# Minibinder design against a Haptolina brevifila CRAL-TRIO protein

The target is a CRAL-TRIO domain-containing protein from Haptolina brevifila.

Target sequence: MRVHRYTRTCIKGSRGGGEDEVTGVVLAVIARLGATACWRVQVVPPHTLQESRRSTLQEVEWLDGRDSFGRPTAVFYADRHFPGEIEQSEWVRFVIHNAEAAVLRYGLNEGPGGQFNLIVDRSSSGIRNQDPALALAVLPTVQDHYPGLLGRVFIAPINPIFYLAWNVVRLFLKPATIQKFELLRGGDWQRQLSDSIGGDVRLPPSLVSSDGTES

Starting binder: MSKEERKKLMKVLIKYAAKFSNIDEGIPEDEARELLKEFREEILEIYFKEIGEEIDEDMEEEIERMLDEDYDDVLEYFQELLKIFLKKIKENQ

In silico complex, binder last:
């Protein structure tokens, strides 16, 4: 089978197999791999990675160190994000760029220890920083085209208003994706984060308890 | 989230999407503030029942502070959140 033909004709989702459920599952996996391959050729051409100026955004930082499973960790600084300042398509390209770059930089695969973590740092954010529409644009892309690369997602700290957005967003996520989320609250959320992520991850100051802070 | 909790959440979101669409039609501010509190309480009840907790006084006080200090931003946020929900429901049909 020629790669060029595969990239131009994209295989649609699972065709129902025969009566054998194992056969049906195998056909669904093959269709998903084909759709992902087609998507990657159409959305992630070599020049897209070179053209993305979002790779230097101050909203996202890759941290030194690894969690207790050997995973690298990125932080999304929510207080630096304002809905509507940047088009969603540019954000999706930014996510793709960083995912592809992380795969290369860290040798990621979709198995244990070959995943990455995300910390959504809300410690200095307010209601004007919340962007559930962006979450609904980005999370399905990661779910569908980078399955198994996401290890854990920490969101900290959370408040009652954030829960409204989370309750909307999670309606459109798969259960396996939802299970990766750890929502942290309470006065000791920074300690909870440090204990849960483990390893030698070098957390930024906003995520670490310090004397004299009101946490 | 259980199937029953998801169904209840969907009903609450649809109920309040209709109510929030009427705020710009000139209801008094104190009625709009009460509507925001009711919506928050119903959503948080679903969440805390899911995790086996109850709404505490600190969370209630945080909502009251935000409604006092940032009312216009909070109102706009809830309206936009419900619009996003309705848009996504239509897209998934």
């Amino acid at each position: 089978m020629r790669v060029h033909r595969y990239t131009r004709t994209c295989i649609k989702g699972s065709r129902g197999g025969g009566e054998d459920e194992v056969t049906g599952v195998v056909l669904a996996v093959i269709a998903r791999l084909g759709a992902t391959a087609c998507w990657r050729v159409q959305v992630v051409p070599p020049h897209t990675l070179q053209e993305s100026r979002r790779s230097t955004l101050q909203e996202v930082e890759w941290l030194d160190g690894r969690d207790s499973f050997g995973r690298p960790t990125a932080v999304f600084y929510a207080d630096r994000h304002f809905p509507g300042e940047i088009e969603q398509s540019e954000w999706v390209r930014f996510v793709i760029h960083n995912a592809e770059a992380a795969v290369l930089r860290y040798g990621l695969n979709e198995g244990p220890g070959g995943q990455f973590n995300l910390i959504v740092d809300r410690s200095s954010s307010g209601i004007r920083n919340q962007d559930p529409a962006l979450a609904l644009a980005v999370l399905p892309t990661v779910q569908d085209h980078y399955p198994g690369l996401l290890g854990r997602v920490f969101i900290a700290p959370i408040n009652p208003i954030f829960y409204l957005a989370w309750n909307v967003v999670r309606l459109f996520l798969k259960p396996a994706t939802i299970q990766k989320f750890e929502l942290l609250r309470g006065g000791d959320w920074q300690r909870q984060l440090s204990d849960s992520i483990g390893g030698d991850v070098r957390l930024p100051p906003s995520l670490v308890s310090s004397d004299g802070t009101e946490s | 989230m259980s199937k029953e909790e998801r169904k209840k959440l969907m009903k609450v979101l649809i109920k309040y999407a209709a109510k929030f669409s009427n705020i710009d039609e000139g209801i008094p501010e104190d009625e709009a503030r009460e509507l925001l509190k009711e919506f928050r309480e119903e959503i948080l009840e679903i969440y805390f029942k899911e995790i086996g907790e109850e709404i505490d006084e600190d969370m209630e006080e945080e909502i009251e502070r935000m409604l006092d200090e940032d009312y216009d931003d909070v109102l706009e946020y809830f309206q936009e959140l419900l619009k996003i929900f309705l848009k996504k429901i239509k897209e998934n049909q």

However plausible they look, all structures and binding effects here are computed predictions, not measurements.

## Around target L171 and the neighboring helix face

Suppose K88F is introduced into the starting binder, our first template (the best design so far). What happens to its binding?

Prediction: It probably weakens. Binder K88 rests against target F172, and phenylalanine reaches L171 as well. However, the pose shifts: binder R6 and L9 lose their hold on L171, and R6 comes near the like-charged target R170. These costs seem to outweigh the added nonpolar contact.

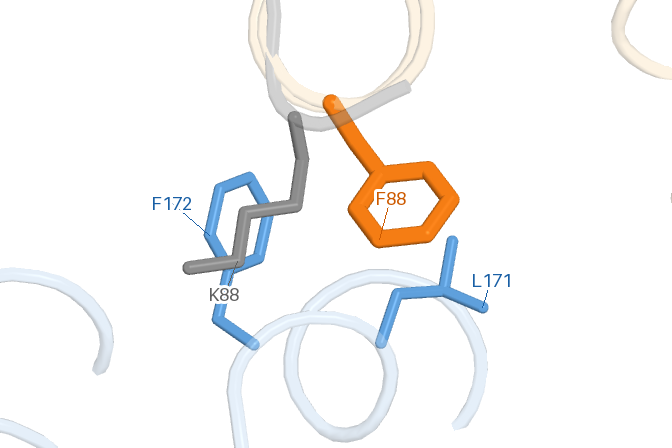
K88F near target L171 and F172, with the old binder laid onto the new pose; the old side chain is gray, the new one orange and target residues blue. Dashes in these pictures mark polar contacts in a single prediction; the text goes by what most predictions agree on, which may be fewer bonds.

Does the pair I43M and E62P leave the binder's affinity intact?

Prediction: No, affinity drops sharply. In the template, I43 touches target L164 and E62 hydrogen-bonds to target N159. The candidate has no reliable docking arrangement. Proline cannot make that side-chain bond and may distort helix 3, but the two replacements cannot be judged separately.

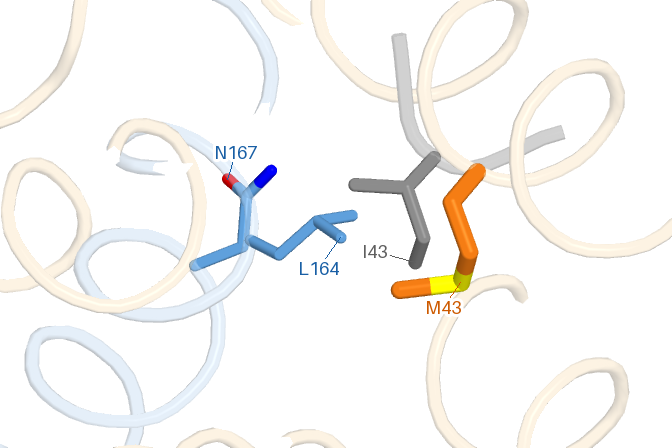
I43M near target L164 and N167, with the candidate laid onto the earlier pose.

Would R6M make a stronger or a weaker candidate?

Prediction: Much weaker, it seems. Binder R6 lies against target L171 and hydrogen-bonds to its backbone. Methionine offers length but no hydrogen-bond donor, and the model finds no convincing complex, suggesting that this polar link helps position helix 1.

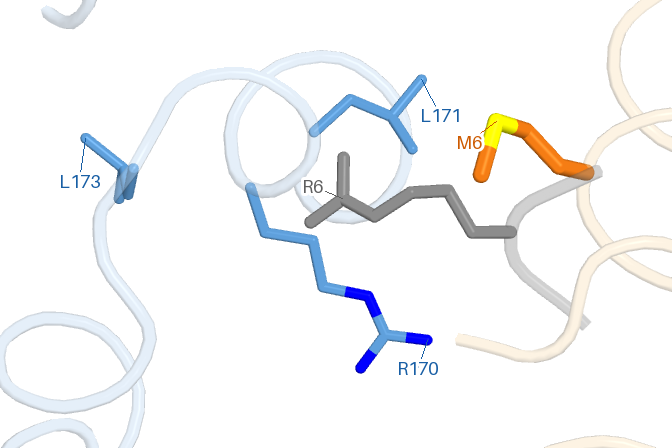
R6M near target R170, L171 and L173.

## Target R185 and the nonpolar center

Does the E53A candidate hold onto the target as well as before?

Prediction: No, it holds on far less well. E53, in a binder loop, forms a salt bridge with target R185, whereas alanine makes no lasting contact. Leaving that arginine without its acidic partner probably explains the loss.

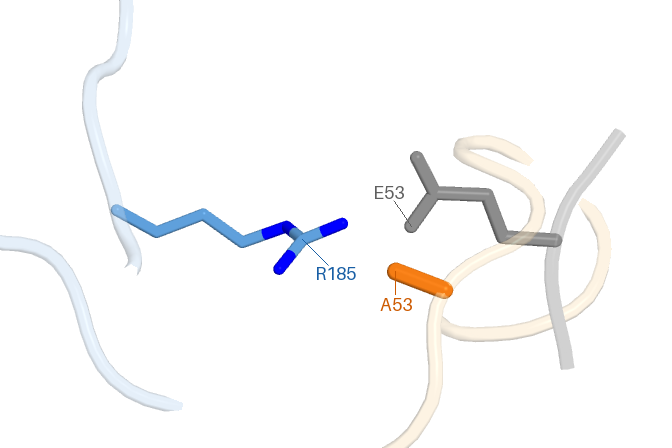
E53A near target R185.

Does a candidate carrying L9V and F78K bind better or worse than the template?

Prediction: Far worse, and its placement becomes uncertain. Binder L9 meets target N167 and L171, while F78 covers target I161 and L164. Valine shortens one contact and lysine brings charge to a nonpolar patch; either could be responsible.

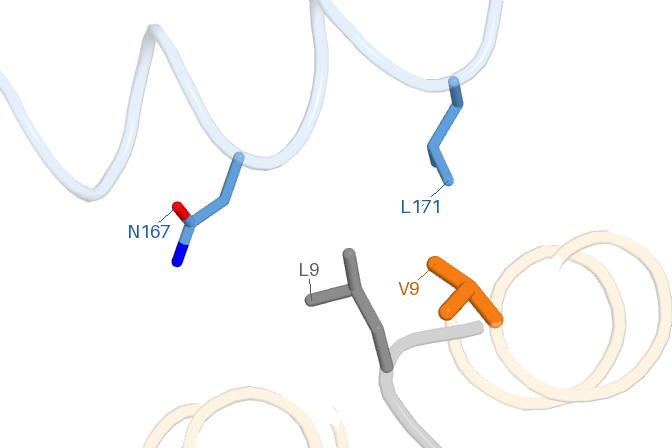
L9V near target N167 and L171.

Suppose L9K and L81F are introduced together. What happens to binding?

Prediction: It likely weakens greatly, with no dependable pose. Binder L81 nestles among target P132, L164, A165 and V168, where a ring may be too bulky. Lysine at binder position 9 also puts a charge beside target L171, so the cause remains ambiguous.

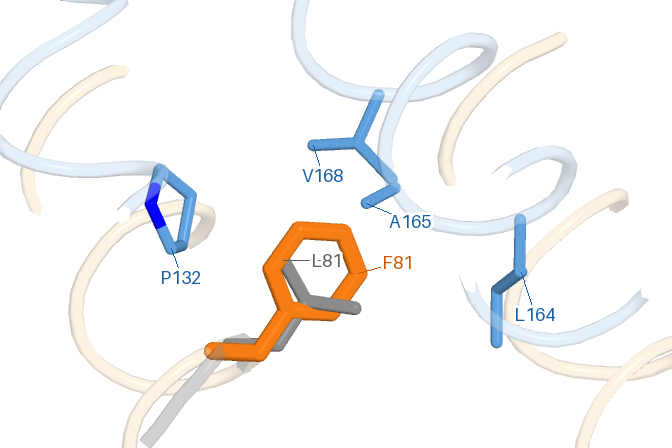
L81F near target P132, L164, A165 and V168.

Do M59L and F78I together leave affinity intact?

Prediction: Affinity actually increases greatly, and this candidate becomes the template. Both helix 3 residues touch less than before: L59 keeps target P160 but loses R185, and I78 keeps target L164 but loses I161.

The gains lie elsewhere. Binder Y47 reaches target W166, binder F48 meets target Y163, and binder D56 takes over from E53 as the partner of R185, although binder D73 loses touch with target R128. The more compact side chains may let helix 2 settle closer, but neither replacement can be credited alone.

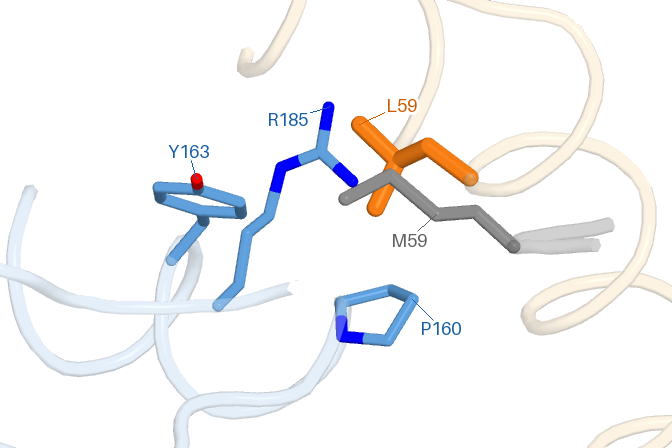
M59L near target P160, Y163 and R185.

## The binder's N-terminus and helical contacts

Would M1L make a stronger or a weaker candidate?

Prediction: Neither; it seems equivalent, so the template stays. Binder M1 only grazes target R170 and L171. Leucine settles against R170, and binder L13 picks up L171, but contacts near this probably flexible end appear to add little.

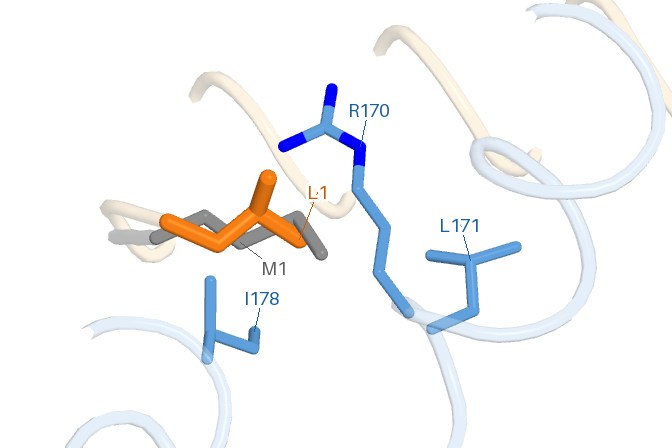
M1L near target R170, L171 and I178.

Does the Y77F candidate hold onto the target as well as before?

Prediction: Yes, and even better, so Y77F joins the template. Binder Y77 touches target I127, Q130 and I161 and hydrogen-bonds to Q130. Phenylalanine gives up that bond but keeps those neighbors and adds P132 and A165, while binder L59 regains target R185. This largely nonpolar pocket apparently prefers a ring without a hydroxyl.

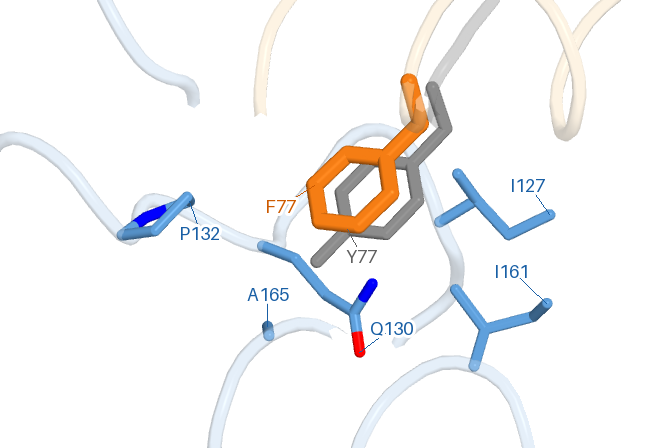
Y77F near target I127, Q130, P132, I161 and A165.

Does I43V bind better or worse than the template?

Prediction: Neither; it is about the same, and I43 is retained. Both side chains reach target L164 and N167 from helix 2, so isoleucine's extra carbon seems dispensable.

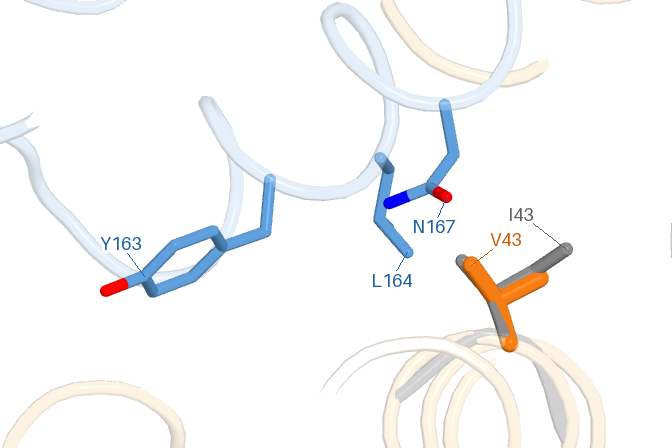
I43V near target Y163, L164 and N167.

Suppose L13F is introduced into helix 1. What happens to binding?

Prediction: It probably weakens a great deal. Leucine touches target V168, and phenylalanine adds N167 and L171. Yet binder Y47 loses target W166, and binder F48 and L59 lose target Y163. The ring may act as a wedge, lifting other parts of the binder away.

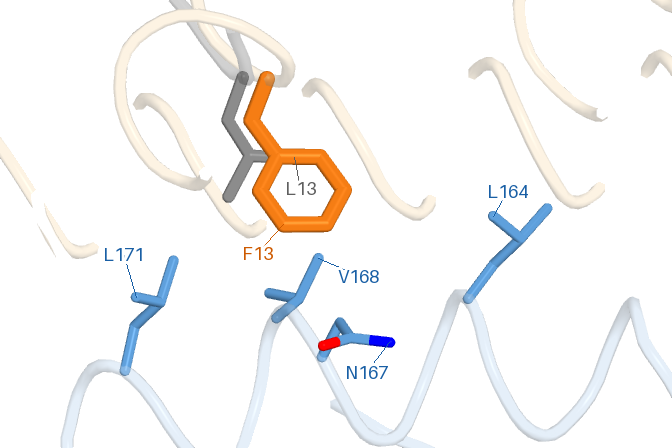
L13F near target L164, N167, V168 and L171.

Does the combination of M66Y and F77W leave affinity intact?

Prediction: No, affinity drops. Binder Y66 gains a hydrogen bond to target N159 but loses methionine's contact with I127. Binder W77 no longer touches target P132, and the salt bridge from binder D73 to target R128 disappears. Added bulk may disturb the fit of helix 3, though the pair's effects are not separable.

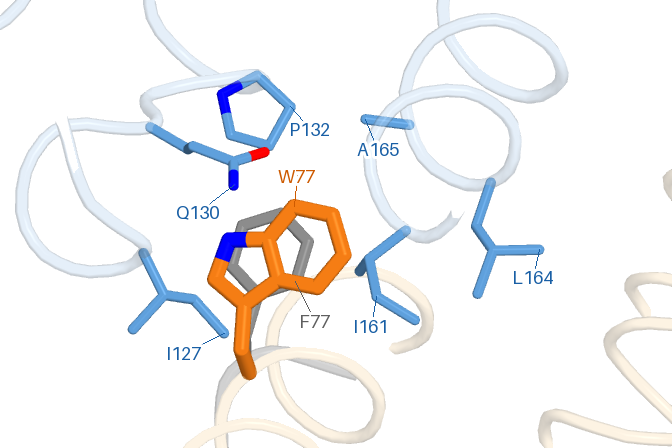
F77W near target I127, Q130, P132, I161, L164 and A165.

## The binder's acidic residues

Would E45T make a stronger or a weaker candidate?

Prediction: Neither, it seems, and the template is unchanged. Position 45 on helix 2 has no persistent target contact as either glutamate or threonine, so there is little to gain or lose.

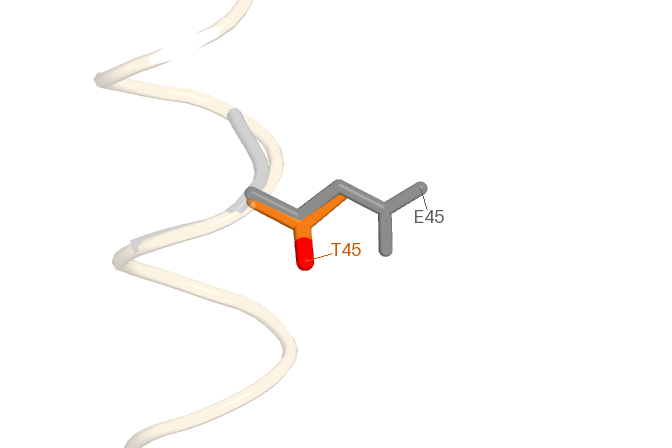
E45T, with no target residue close enough to draw.

Does the D56S candidate hold onto the target as well as before?

Prediction: No, it holds on less well. Binder loop residue D56 forms the salt bridge with target R185, which neutral serine cannot replace. Binder M1, I43 and L44 also lose contacts. As with E53A, the result suggests that R185 needs an acidic partner.

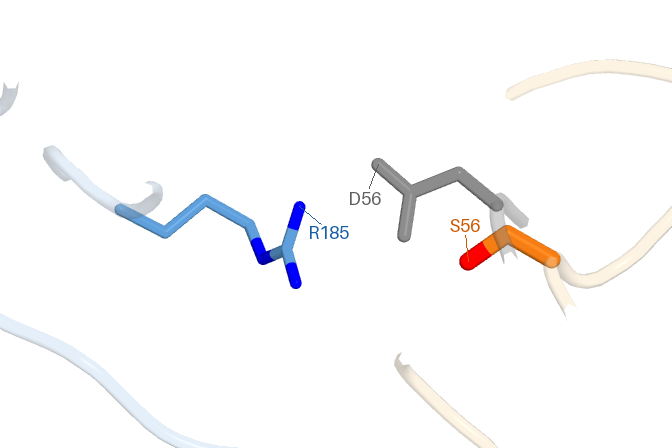
D56S near target R185.

Does D70R bind better or worse than the template?

Prediction: It is about the same, so D70 stays. This helix 3 aspartate merely brushes target I127, and arginine forms no stable contact. Charge reversal seems harmless where no target charge is engaged.

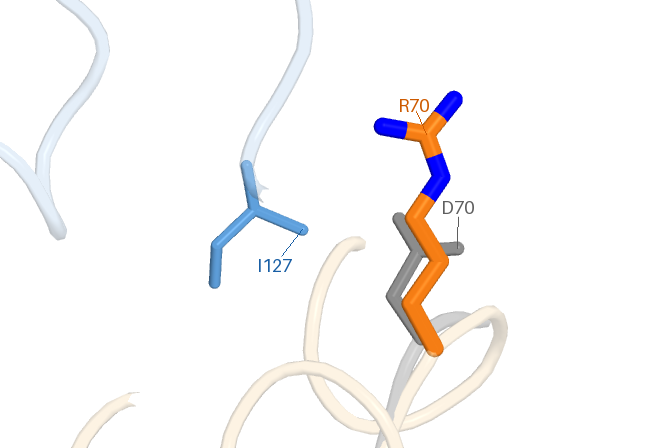
D70R near target I127.

## Around target Y163, L164 and F172

Suppose Y47W and F85W are introduced together. What happens to binding?

Prediction: It likely weakens severely, leaving no trustworthy pose. Binder Y47 fits against target Y163, W166, N167 and R170, while binder F85 covers target V168, L171 and F172. Tryptophan could overfill either site.

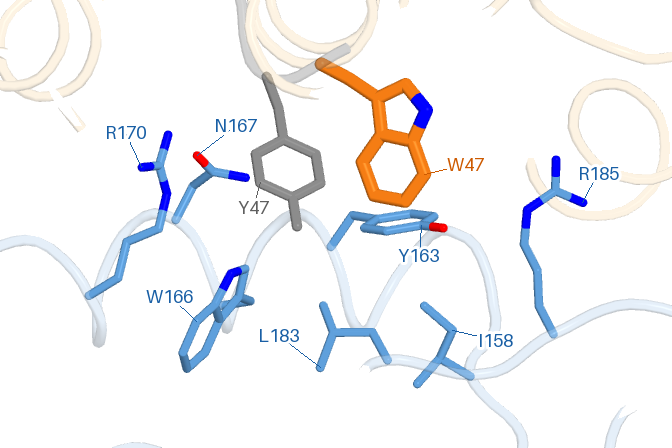
Y47W near target I158, Y163, W166, N167, R170, L183 and R185, with the candidate laid onto the earlier pose.

Does I78A leave affinity intact?

Prediction: No, affinity falls steeply, and the binder cannot be placed with confidence. Binder I78 contacts target L164. Alanine probably leaves a cavity there and may also loosen the binder's own core. Shrinking this position evidently has a limit.

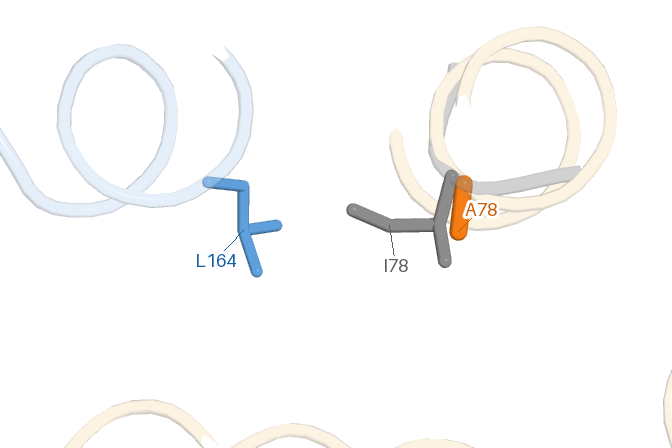
I78A near target L164.

## What this target wants from a binder

The best design carries M59L, Y77F and F78I and is predicted to bind far better than the starting binder.

Final binder: MSKEERKKLMKVLIKYAAKFSNIDEGIPEDEARELLKEFREEILEIYFKEIGEEIDEDLEEEIERMLDEDYDDVLEFIQELLKIFLKKIKENQ

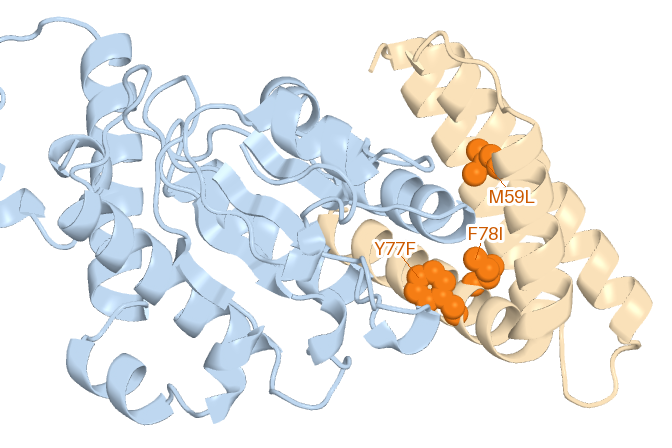
The final complex, with the target pale blue, the binder pale orange and side chains that differ from the start as orange spheres.

The predictions favor closely fitted nonpolar side chains along the target helix from P160 to F172. On the binder, that means leucine at 9, 13, 59 and 81, isoleucine at 78, and isoleucine or valine at 43. Rings suit particular places: Y47 and F48 beside target Y163, F85 against target L171 and F172, and F77 in the pocket between target I127, P132 and I161. Several of these preferences rest only on contacts or paired replacements.

Around this center, the models favor binder R6 bonding to the backbone of target L171 and an acidic loop residue, here D56, facing target R185. Binder E50 and D73 also pair with target R170 and R128. Binder positions 1, 45 and 70 tolerate the replacements tried.

The predictions argue against removing the R6 hydrogen bond or the partner of R185, trimming position 78 to alanine, or placing phenylalanine at 13 or 88. More tentatively, they disfavor lysine on the nonpolar face, proline within helix 3 and tryptophan at already filled sites. An extra local contact is a poor trade when it unseats the rest of the interface.